# Side-chain swaps in a minibinder against an RCK C-terminal domain-containing protein

The target is an RCK C-terminal domain-containing protein.

Target sequence: MRVRVEQTPLPGIGVRHDLVTNSGRTVGVVSHRNGRRDLVLYDVDDPDACLASIPLTDDEAAALADVLGASLMLGQLAGLRQQAAGLLTEQIAIPAGSMFVGRRMGDARARTRTGASIVAVLRDREVIASPGPSFVFEANDVVVVVGTRQGLDGVTAILAGDIGD

Starting binder: MKKEEIQEEIIDLYPELFKAYKKYRYYQRRYFERGGDEEDLKELKRLRKIIDSIEEKIEKAYEELEKLQ

Here is the predicted structure of the unmutated complex.
């Protein structure tokens, strides 16, 4: 059982969604009928007392949700348990001048050649989850890869051009 | 069973997990943009179940590897 989000209609205004964190703090989002959103923090000692209210534009709300969601996805890769299993996660930058700049991810054949999986690409402060084989690499991309040490070294070598093709 | 086979299962489950999260984020954004559309909510609930199932498979695979220690 995870965190429960409560929904409260606000007549004439919109709807409020609240959750209570493990530390006991209530955090909410008020979604107004006109599209505006307010991120709200409530007093631990008085959950009806608002401590802070931060208005968010549509773009700001989307960006915050993306950051939180990307952190959750990447968090699935962290931890001592992964290391104990002989698995690692690394961020591998595509080198300047790599032959893969402008090439499709599928052309690298990383999973087949190394046993490692590319699970995301970091580009321009954005997390591109689960890129498909037709995803085209760009300069300064950073790939997020899960695999054994040997598999990750293989991906590094492929993207650096050390193993040709 | 074999350590390498369990490792490969985990390695293959992560792309599926990230794919499901990607879809979840898309419908989550659309849900808010549309003011709480019921079809988006239905899809979010469906995707949550898929994500939970994949996460459970990964957890069980890690537990299996711990038993092989």
């Amino acid at each position: 059982m995870r965190v429960r989000v409560e929904q409260t209609p606000l007549p004439g205004i919109g709807v409020r969604h609240d959750l209570v964190t493990n530390s006991g703090r209530t955090v909410g989002v008020v979604s107004h009928r006109n599209g505006r959103r307010d991120l709200v923090l409530y007093d631990v000692d008085d959950p009806d007392a608002c401590l802070a209210s931060i208005p968010l534009t549509d773009d700001e709300a989307a960006a915050l949700a993306d950051v939180l969601g990307a952190s959750l996805m990447l968090g699935q890769l962290a931890g001592l348990r992964q290391q104990a299993a002989g698995l690692l996660t690394e961020q591998i930058a595509i080198p300047a001048g790599s032959m893969f700049v402008g090439r499709r991810m599928g052309d690298a054949r990383a999973r087949t050649r190394t046993g490692a999986s590319i699970v995301a690409v970091l580009r321009d402060r954005e997390v591109i989850a689960s890129p498909g084989p037709s995803f085209v690499f760009e300069a300064n991309d950073v790939v997020v890869v899960v695999g054994t040490r040997q598999g990750l070294d293989g991906v590094t070598a492929i993207l650096a051009g050390d193993i040709g093709d | 069973m074999k350590k390498e086979e369990i490792q490969e299962e985990i390695i293959d489950l992560y792309p599926e997990l990230f794919k499901a999260y990607k879809k979840y984020r898309y419908y989550q954004r659309r849900y808010f943009e549309r003011g709480g559309d019921e079809e988006d909510l239905k899809e979010l609930k469906r995707l949550r179940k898929i994500i939970d199932s994949i996460e459970e498979k990964i957890e069980k695979a890690y537990e299996e590897l711990e038993k092989l220690q």

All structures and outcomes here are computed predictions, and none was measured in an experiment.

## The first helix, around positions 11, 14 and 33

The first variant combined I11T and D12E. The binder's Ile11 sat against the target's Leu87, Arg111, Ala116, Ser117 and Gly147, while Asp12 formed a salt bridge with Arg111. Predicted affinity decreased sharply, and the starting design remained the parent. No reliable binding arrangement emerged. Glutamate keeps the charge, so the smaller, more polar threonine is the likelier cause, though the swaps were not separated.

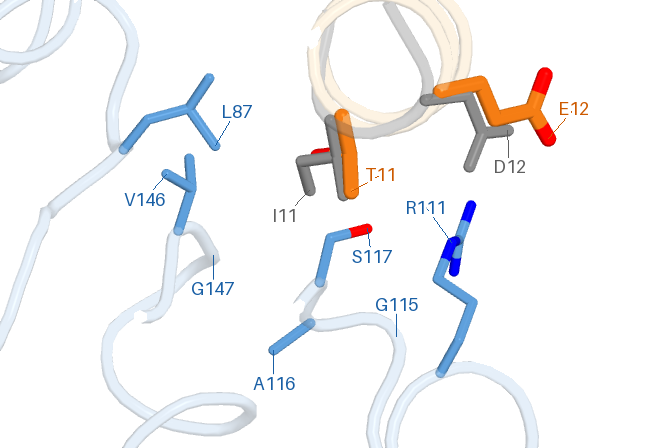
I11T and D12E overlaid on the parent's pose near target Leu87, Arg111 and Ser117, with old side chains gray, new ones orange and target residues blue. In every panel, a dashed line is a polar contact in that particular model; the text goes by what most predictions agree on, which may be fewer bonds.

Y14K came with E59W. Tyr14 lay against the target's Gln76, Leu77 and Val146 and hydrogen-bonded to the Gln76 backbone; Glu59, on the second helix, paired with target Arg81. The combination was computed to be strongly unfavorable and could not be placed with confidence. Putting a charge on a hydrophobic patch or removing the salt bridge could each have contributed.

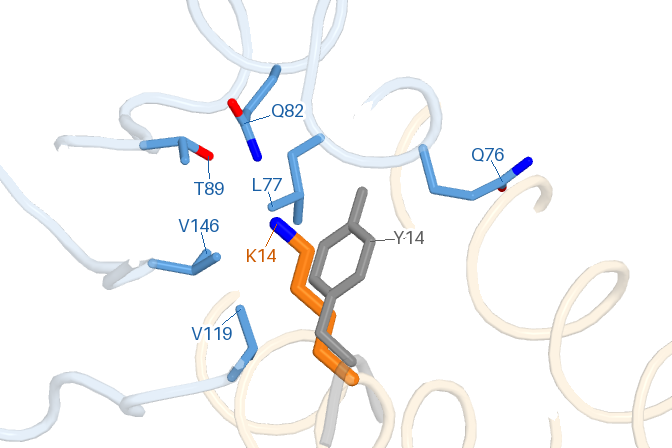
Y14K overlaid on the parent's pose beside target Gln76, Leu77 and Val146.

E33K reversed the charge of a residue that only grazed the target's Arg37. Predicted affinity was essentially unchanged, and the swap was not kept. Lys33 brushed Arg37 and Asp58, probably too loosely for its charge to matter.

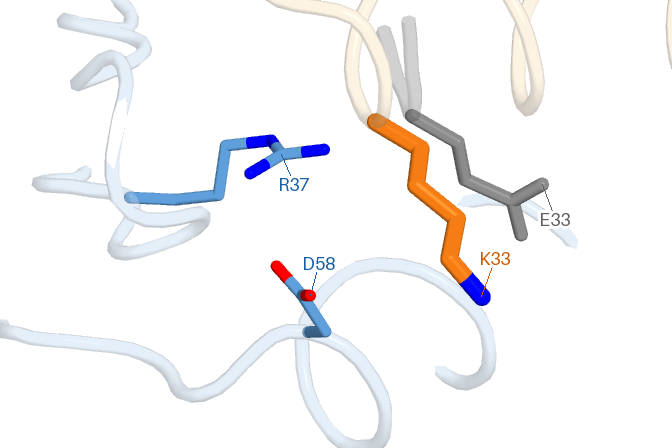
E33K near target Arg37 and Asp58.

Y14R and L17S replaced the Tyr14 ring and a leucine that rested on the target's Gln76. Predicted affinity decreased steeply, with no dependable pose. Both swaps made the contact face more polar, which may have cost hydrophobic burial.

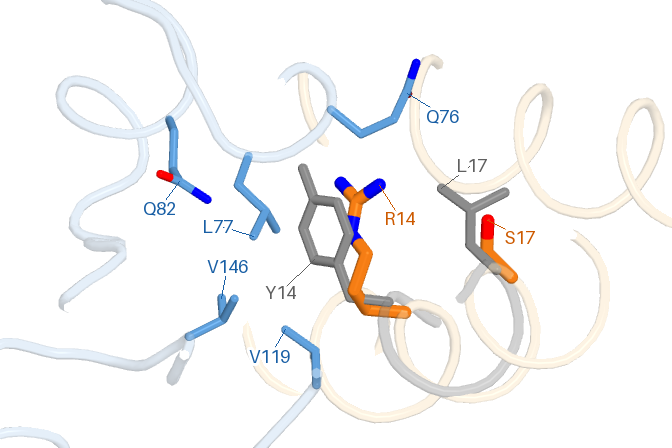
Y14R and L17S overlaid on the parent's pose near target Gln76, Leu77 and Val146.

## The second helix and the acidic site at target Asp66

E55Q and K57R both lay on the second helix, where Glu55 just reached the target's Gln76 and Lys57 had no lasting contact. The pair was computed to be favorable and became the parent. Gln55 hydrogen-bonded to Gln76, while Arg57 still made no stable contact. An amide can donate as well as accept hydrogen bonds, which makes Gln55 the plausible, though unproven, source of the gain.

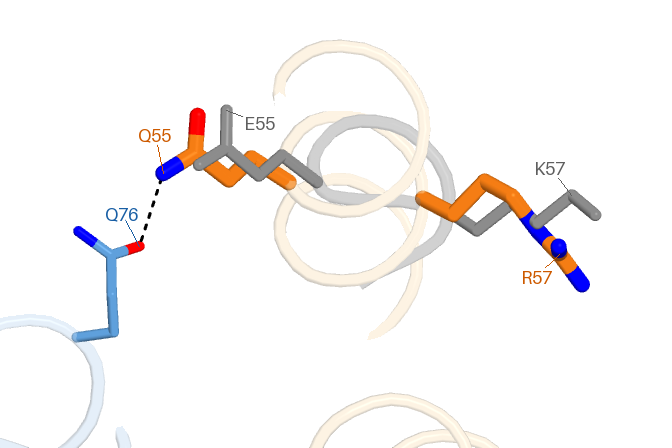
E55Q and K57R, with target Gln76.

R25Q removed a first-helix arginine that formed a salt bridge with the target's Asp66, leaned on Met73 and hydrogen-bonded to the Val127 backbone. Predicted affinity held about level, so the parent stayed. Gln25 only skimmed Asp66, Gly69, Ala70 and Met73, suggesting that this salt bridge was dispensable.

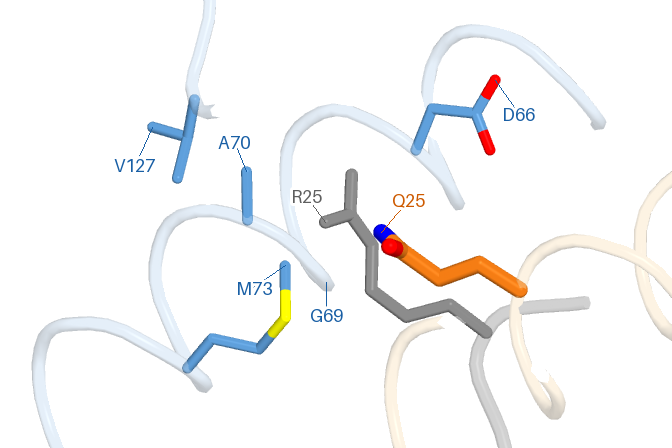
R25Q among target Asp66, Gly69, Met73 and Val127.

One turn along, R29N replaced the other arginine paired with target Asp66. This was computed to be unfavorable and was dropped. The short, neutral Asn29 hardly reached Asp66, so this salt bridge apparently mattered more than its neighbor.

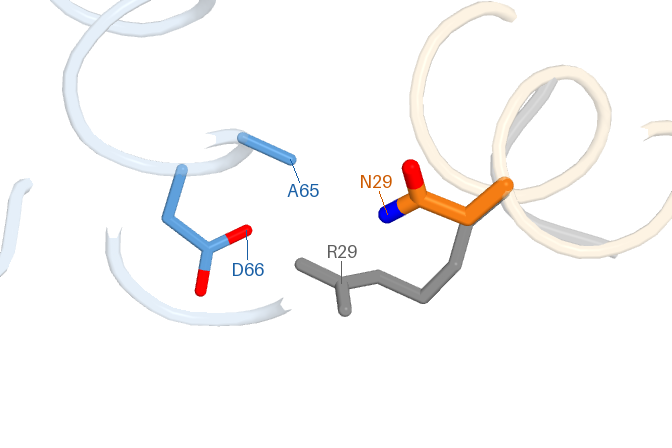
R29N near target Ala65 and Asp66, with the parent overlaid on the new pose.

Y62F took the hydroxyl off a second-helix ring lying against the target's Arg81, Gln82 and Ala85. Predicted affinity increased, and the swap was carried forward. Phe62 settled against Leu80 and Ala85, and the binder's Tyr14 also gained contact with Leu80. Glu59 and Glu66 lost their salt bridges to target Arg81, so the nonpolar contact seems to have been worth more.

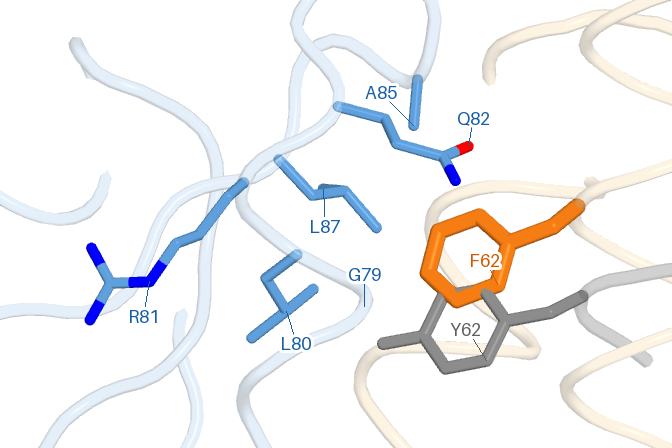
Y62F beside target Leu80, Arg81, Gln82 and Ala85.

## The first helix, from position 11 to 25

F18Y added a hydroxyl to a ring nestled among the target's Met73, Leu74, Leu77, Val119 and Ala120. Predicted affinity decreased markedly, and the variant was discarded. Tyr18 kept most of those neighbors and hydrogen-bonded to the Met73 backbone, but the binder's Leu17 and Gln55 both lost hold of Gln76. The hydrophobic pocket probably could not take a polar group without disturbing the surrounding fit.

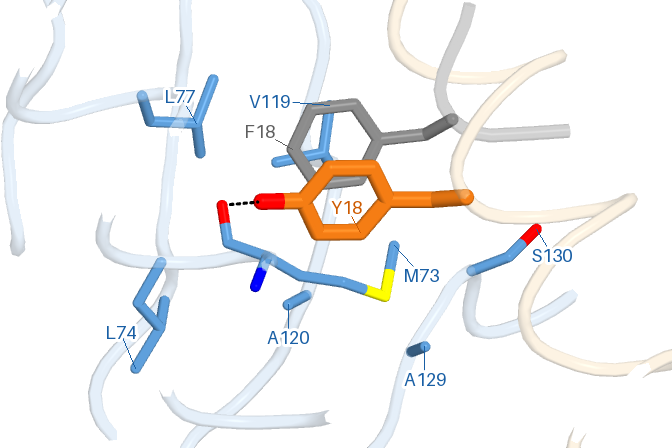
F18Y among target Met73, Leu74, Leu77, Val119 and Ala120.

I11L and D12Y altered the isoleucine beside target Leu87 and the aspartate paired with target Arg111. They were computed to be unfavorable and were not retained. Leu11 kept Leu87 and the backbone hydrogen bond to Ser117, and reached Val146, but lost its side-chain contacts with Arg111, Ala116 and Gly147. Tyr12 merely brushed Arg111. Either the different branching or the missing salt bridge could explain the loss.

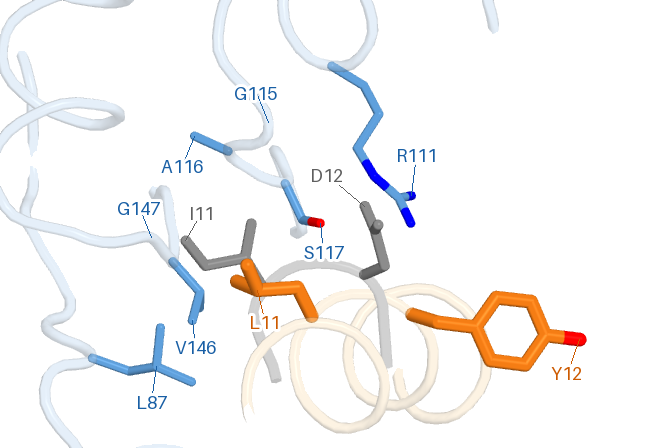
I11L and D12Y near target Leu87, Arg111, Ala116 and Val146.

R25H revisited the arginine that now lay along the target's Asp66, Gly69 and Met73. It was computed to be roughly neutral, leaving the parent in place. His25 touched Ala65 and hydrogen-bonded to Asp66, apparently an even trade for the salt bridge.

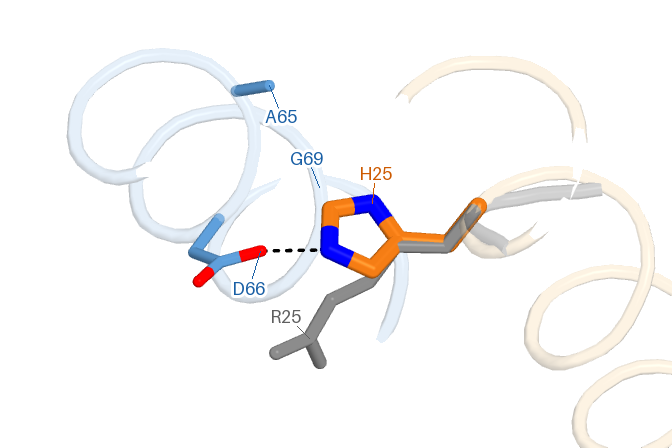
R25H near target Ala65, Asp66 and Gly69, with the parent overlaid on the new pose.

R25F put a nonpolar ring in place of the same arginine and its Asp66 salt bridge. Predicted affinity increased, making this the new parent. Phe25 lay across the target's Gly69, Leu72 and Met73. Glycine leaves a flat opening on a helix, and phenylalanine likely covered it and the hydrophobic neighbors better than arginine, glutamine or histidine had.

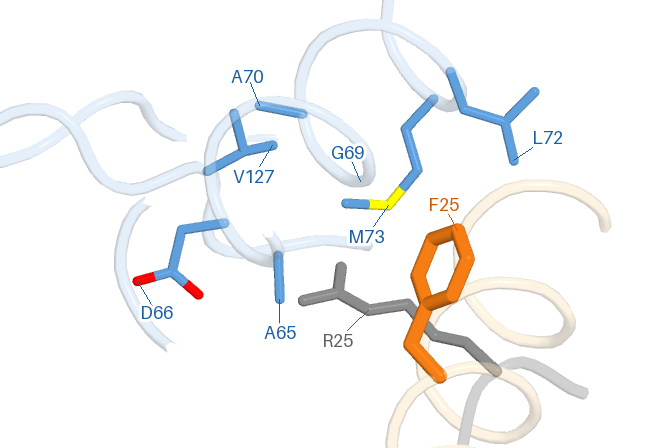
R25F beside target Asp66, Gly69, Leu72 and Met73.

## Both helices along the target's Met73 to Leu87 stretch

I11T was next paired with F62P. Ile11 still occupied its site by the target's Leu87, and Phe62 touched Leu80, Gln83 and Ala85. The variant was computed to be highly unfavorable and was set aside. Thr11 retained only Ala116 and the backbone bond to Ser117, and Pro62 made no lasting contact. Two hydrophobic contacts had eroded together, and proline may also have distorted the second helix.

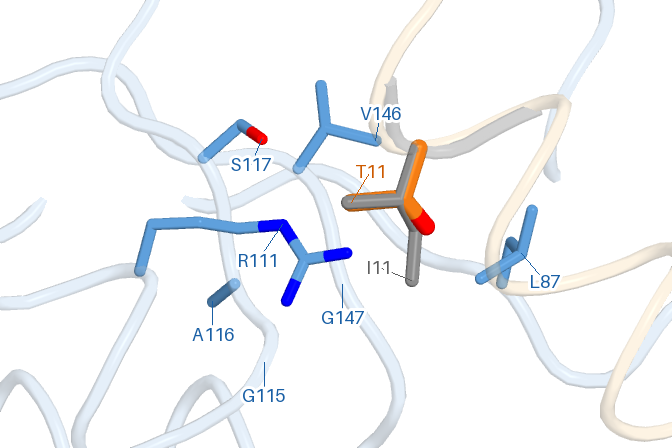
I11T near target Leu87, Arg111, Ala116 and Ser117.

Y21H came with Q69Y. Tyr21 covered the target's Leu72, Met73 and Gln76, while the binder's terminal Gln69 hydrogen-bonded to the target's Ala84 backbone. Predicted affinity decreased, and neither swap was kept. His21 no longer reached Leu72; Tyr69 touched Ala84 and Ala85 and bonded to the Ala85 backbone instead. The smaller ring at 21 may be responsible, but it was not tested alone.

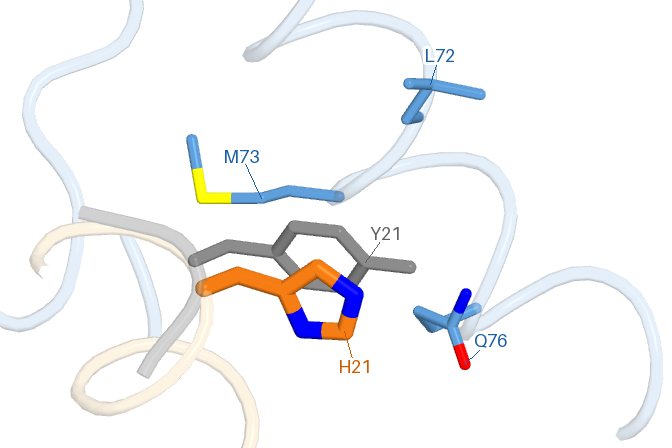
Y21H beside target Leu72, Met73 and Gln76.

K22G and L44M changed a lysine resting on the target's Ala129 and a second-helix leucine with no regular target contact. Together they were computed to be favorable, and both entered the parent. Gly22 only grazed Met73 and Ala129, and Met44 made no stable contact. Elsewhere, Arg29 regained its salt bridge with target Asp66, while Tyr21 lost Leu72. These contacts do not clearly explain the gain, particularly as glycine usually destabilizes helices.

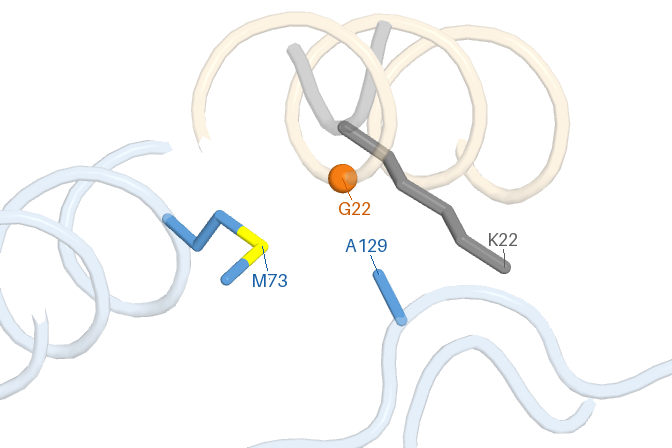
K22G near target Met73 and Ala129.

Y14K returned alongside Q55T. Tyr14 now spanned the target's Gln76, Leu77, Leu80 and Val146, and Gln55 hydrogen-bonded to Gln76. Predicted affinity decreased greatly, so the parent was retained. Lys14 touched only Val146, and Thr55 lost contact. The binder's Tyr21 also lost its bond to Gln76, and Phe62 left Leu80, suggesting that a connected cluster had loosened.

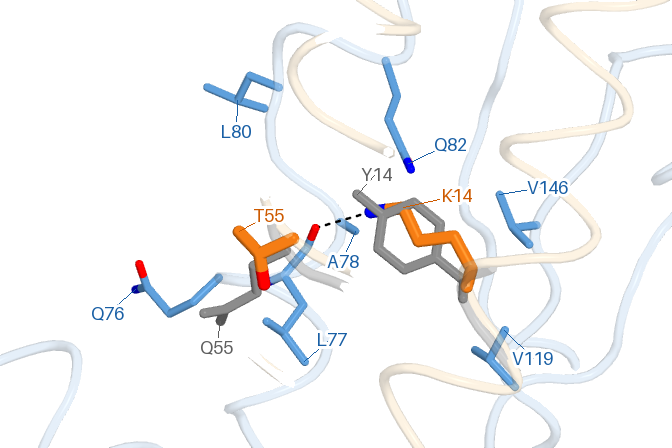
Y14K and Q55T near target Gln76, Leu77, Leu80 and Val146.

Y14I and L65N replaced the same tyrosine and a second-helix leucine lying on the target's Ala85. The pair was computed to be very unfavorable and was not adopted. Ile14 touched Leu80 and Val119 but missed Gln76, Leu77 and Val146. Asn65 kept Ala85 and added a hydrogen bond to the Ala84 backbone. Hydrophobicity alone may not replace a broad ring at 14, although Asn65 could share the blame.

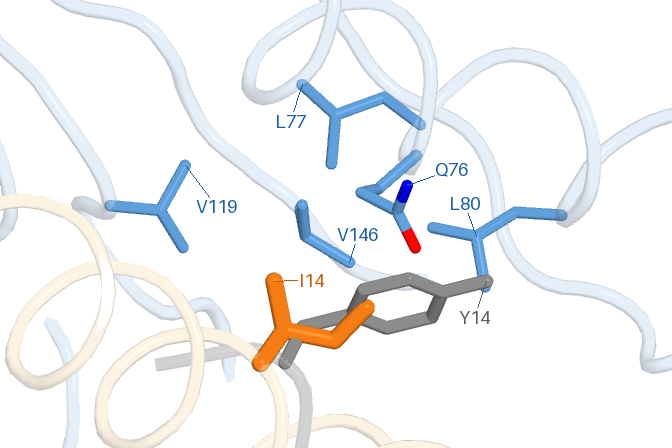
Y14I among target Gln76, Leu77, Leu80, Val119 and Val146.

P15F and F18D changed a proline that sat against the target's Ser117 and Val119, with a backbone hydrogen bond to Ser130, and the phenylalanine in the Met73 pocket. Predicted affinity decreased drastically, and the parent stood. No trustworthy pose was found. Burying a carboxylate in that pocket would be costly, and the bulky Phe15 may have added crowding.

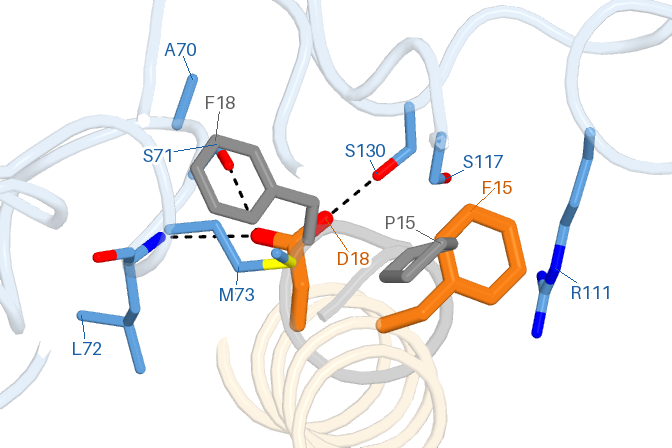
P15F and F18D near target Met73, Arg111, Ser117 and Ser130.

## What the target wants from a binder

The best design carried K22G, R25F, L44M, E55Q, K57R and Y62F. Its predicted affinity was far higher than that of the start, and its interface was modelled with confidence.

Final binder: MKKEEIQEEIIDLYPELFKAYGKYFYYQRRYFERGGDEEDLKEMKRLRKIIDSIQERIEKAFEELEKLQ

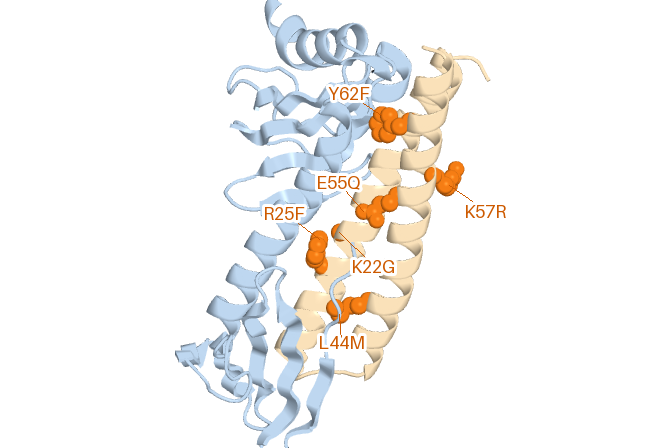
The final complex, with the target pale blue, the binder pale orange and side chains that differ from the start as orange spheres.

The predictions favor a mostly hydrophobic stripe along the binder's first helix: Ile11 by the target's Leu87, Tyr14 over Leu77 and Val146, Pro15 against Val119, Phe18 in the Met73 pocket, Tyr21 over Met73 and Gln76, and Phe25 across Gly69 and Leu72. On the second helix, they favor Phe62 against target Leu80 and Ala85. Single swaps support phenylalanine at 18, 25 and 62, while the evidence for 11, 14, 15 and 21 comes only from paired swaps.

Among polar contacts, the clearest computed preference is for Arg29 opposite target Asp66. Asp12 with target Arg111 and Gln55 with target Gln76 look worth keeping, though neither was isolated. The salt bridge from position 25 and those to target Arg81 appeared expendable, and reversing the charge at 33 made little difference.

The predictions argue against adding a hydroxyl at 18 or shortening and neutralizing 29. Less directly, they disfavor charges at 14 or 18, smaller side chains at 11, 14 or 21, and proline at 62.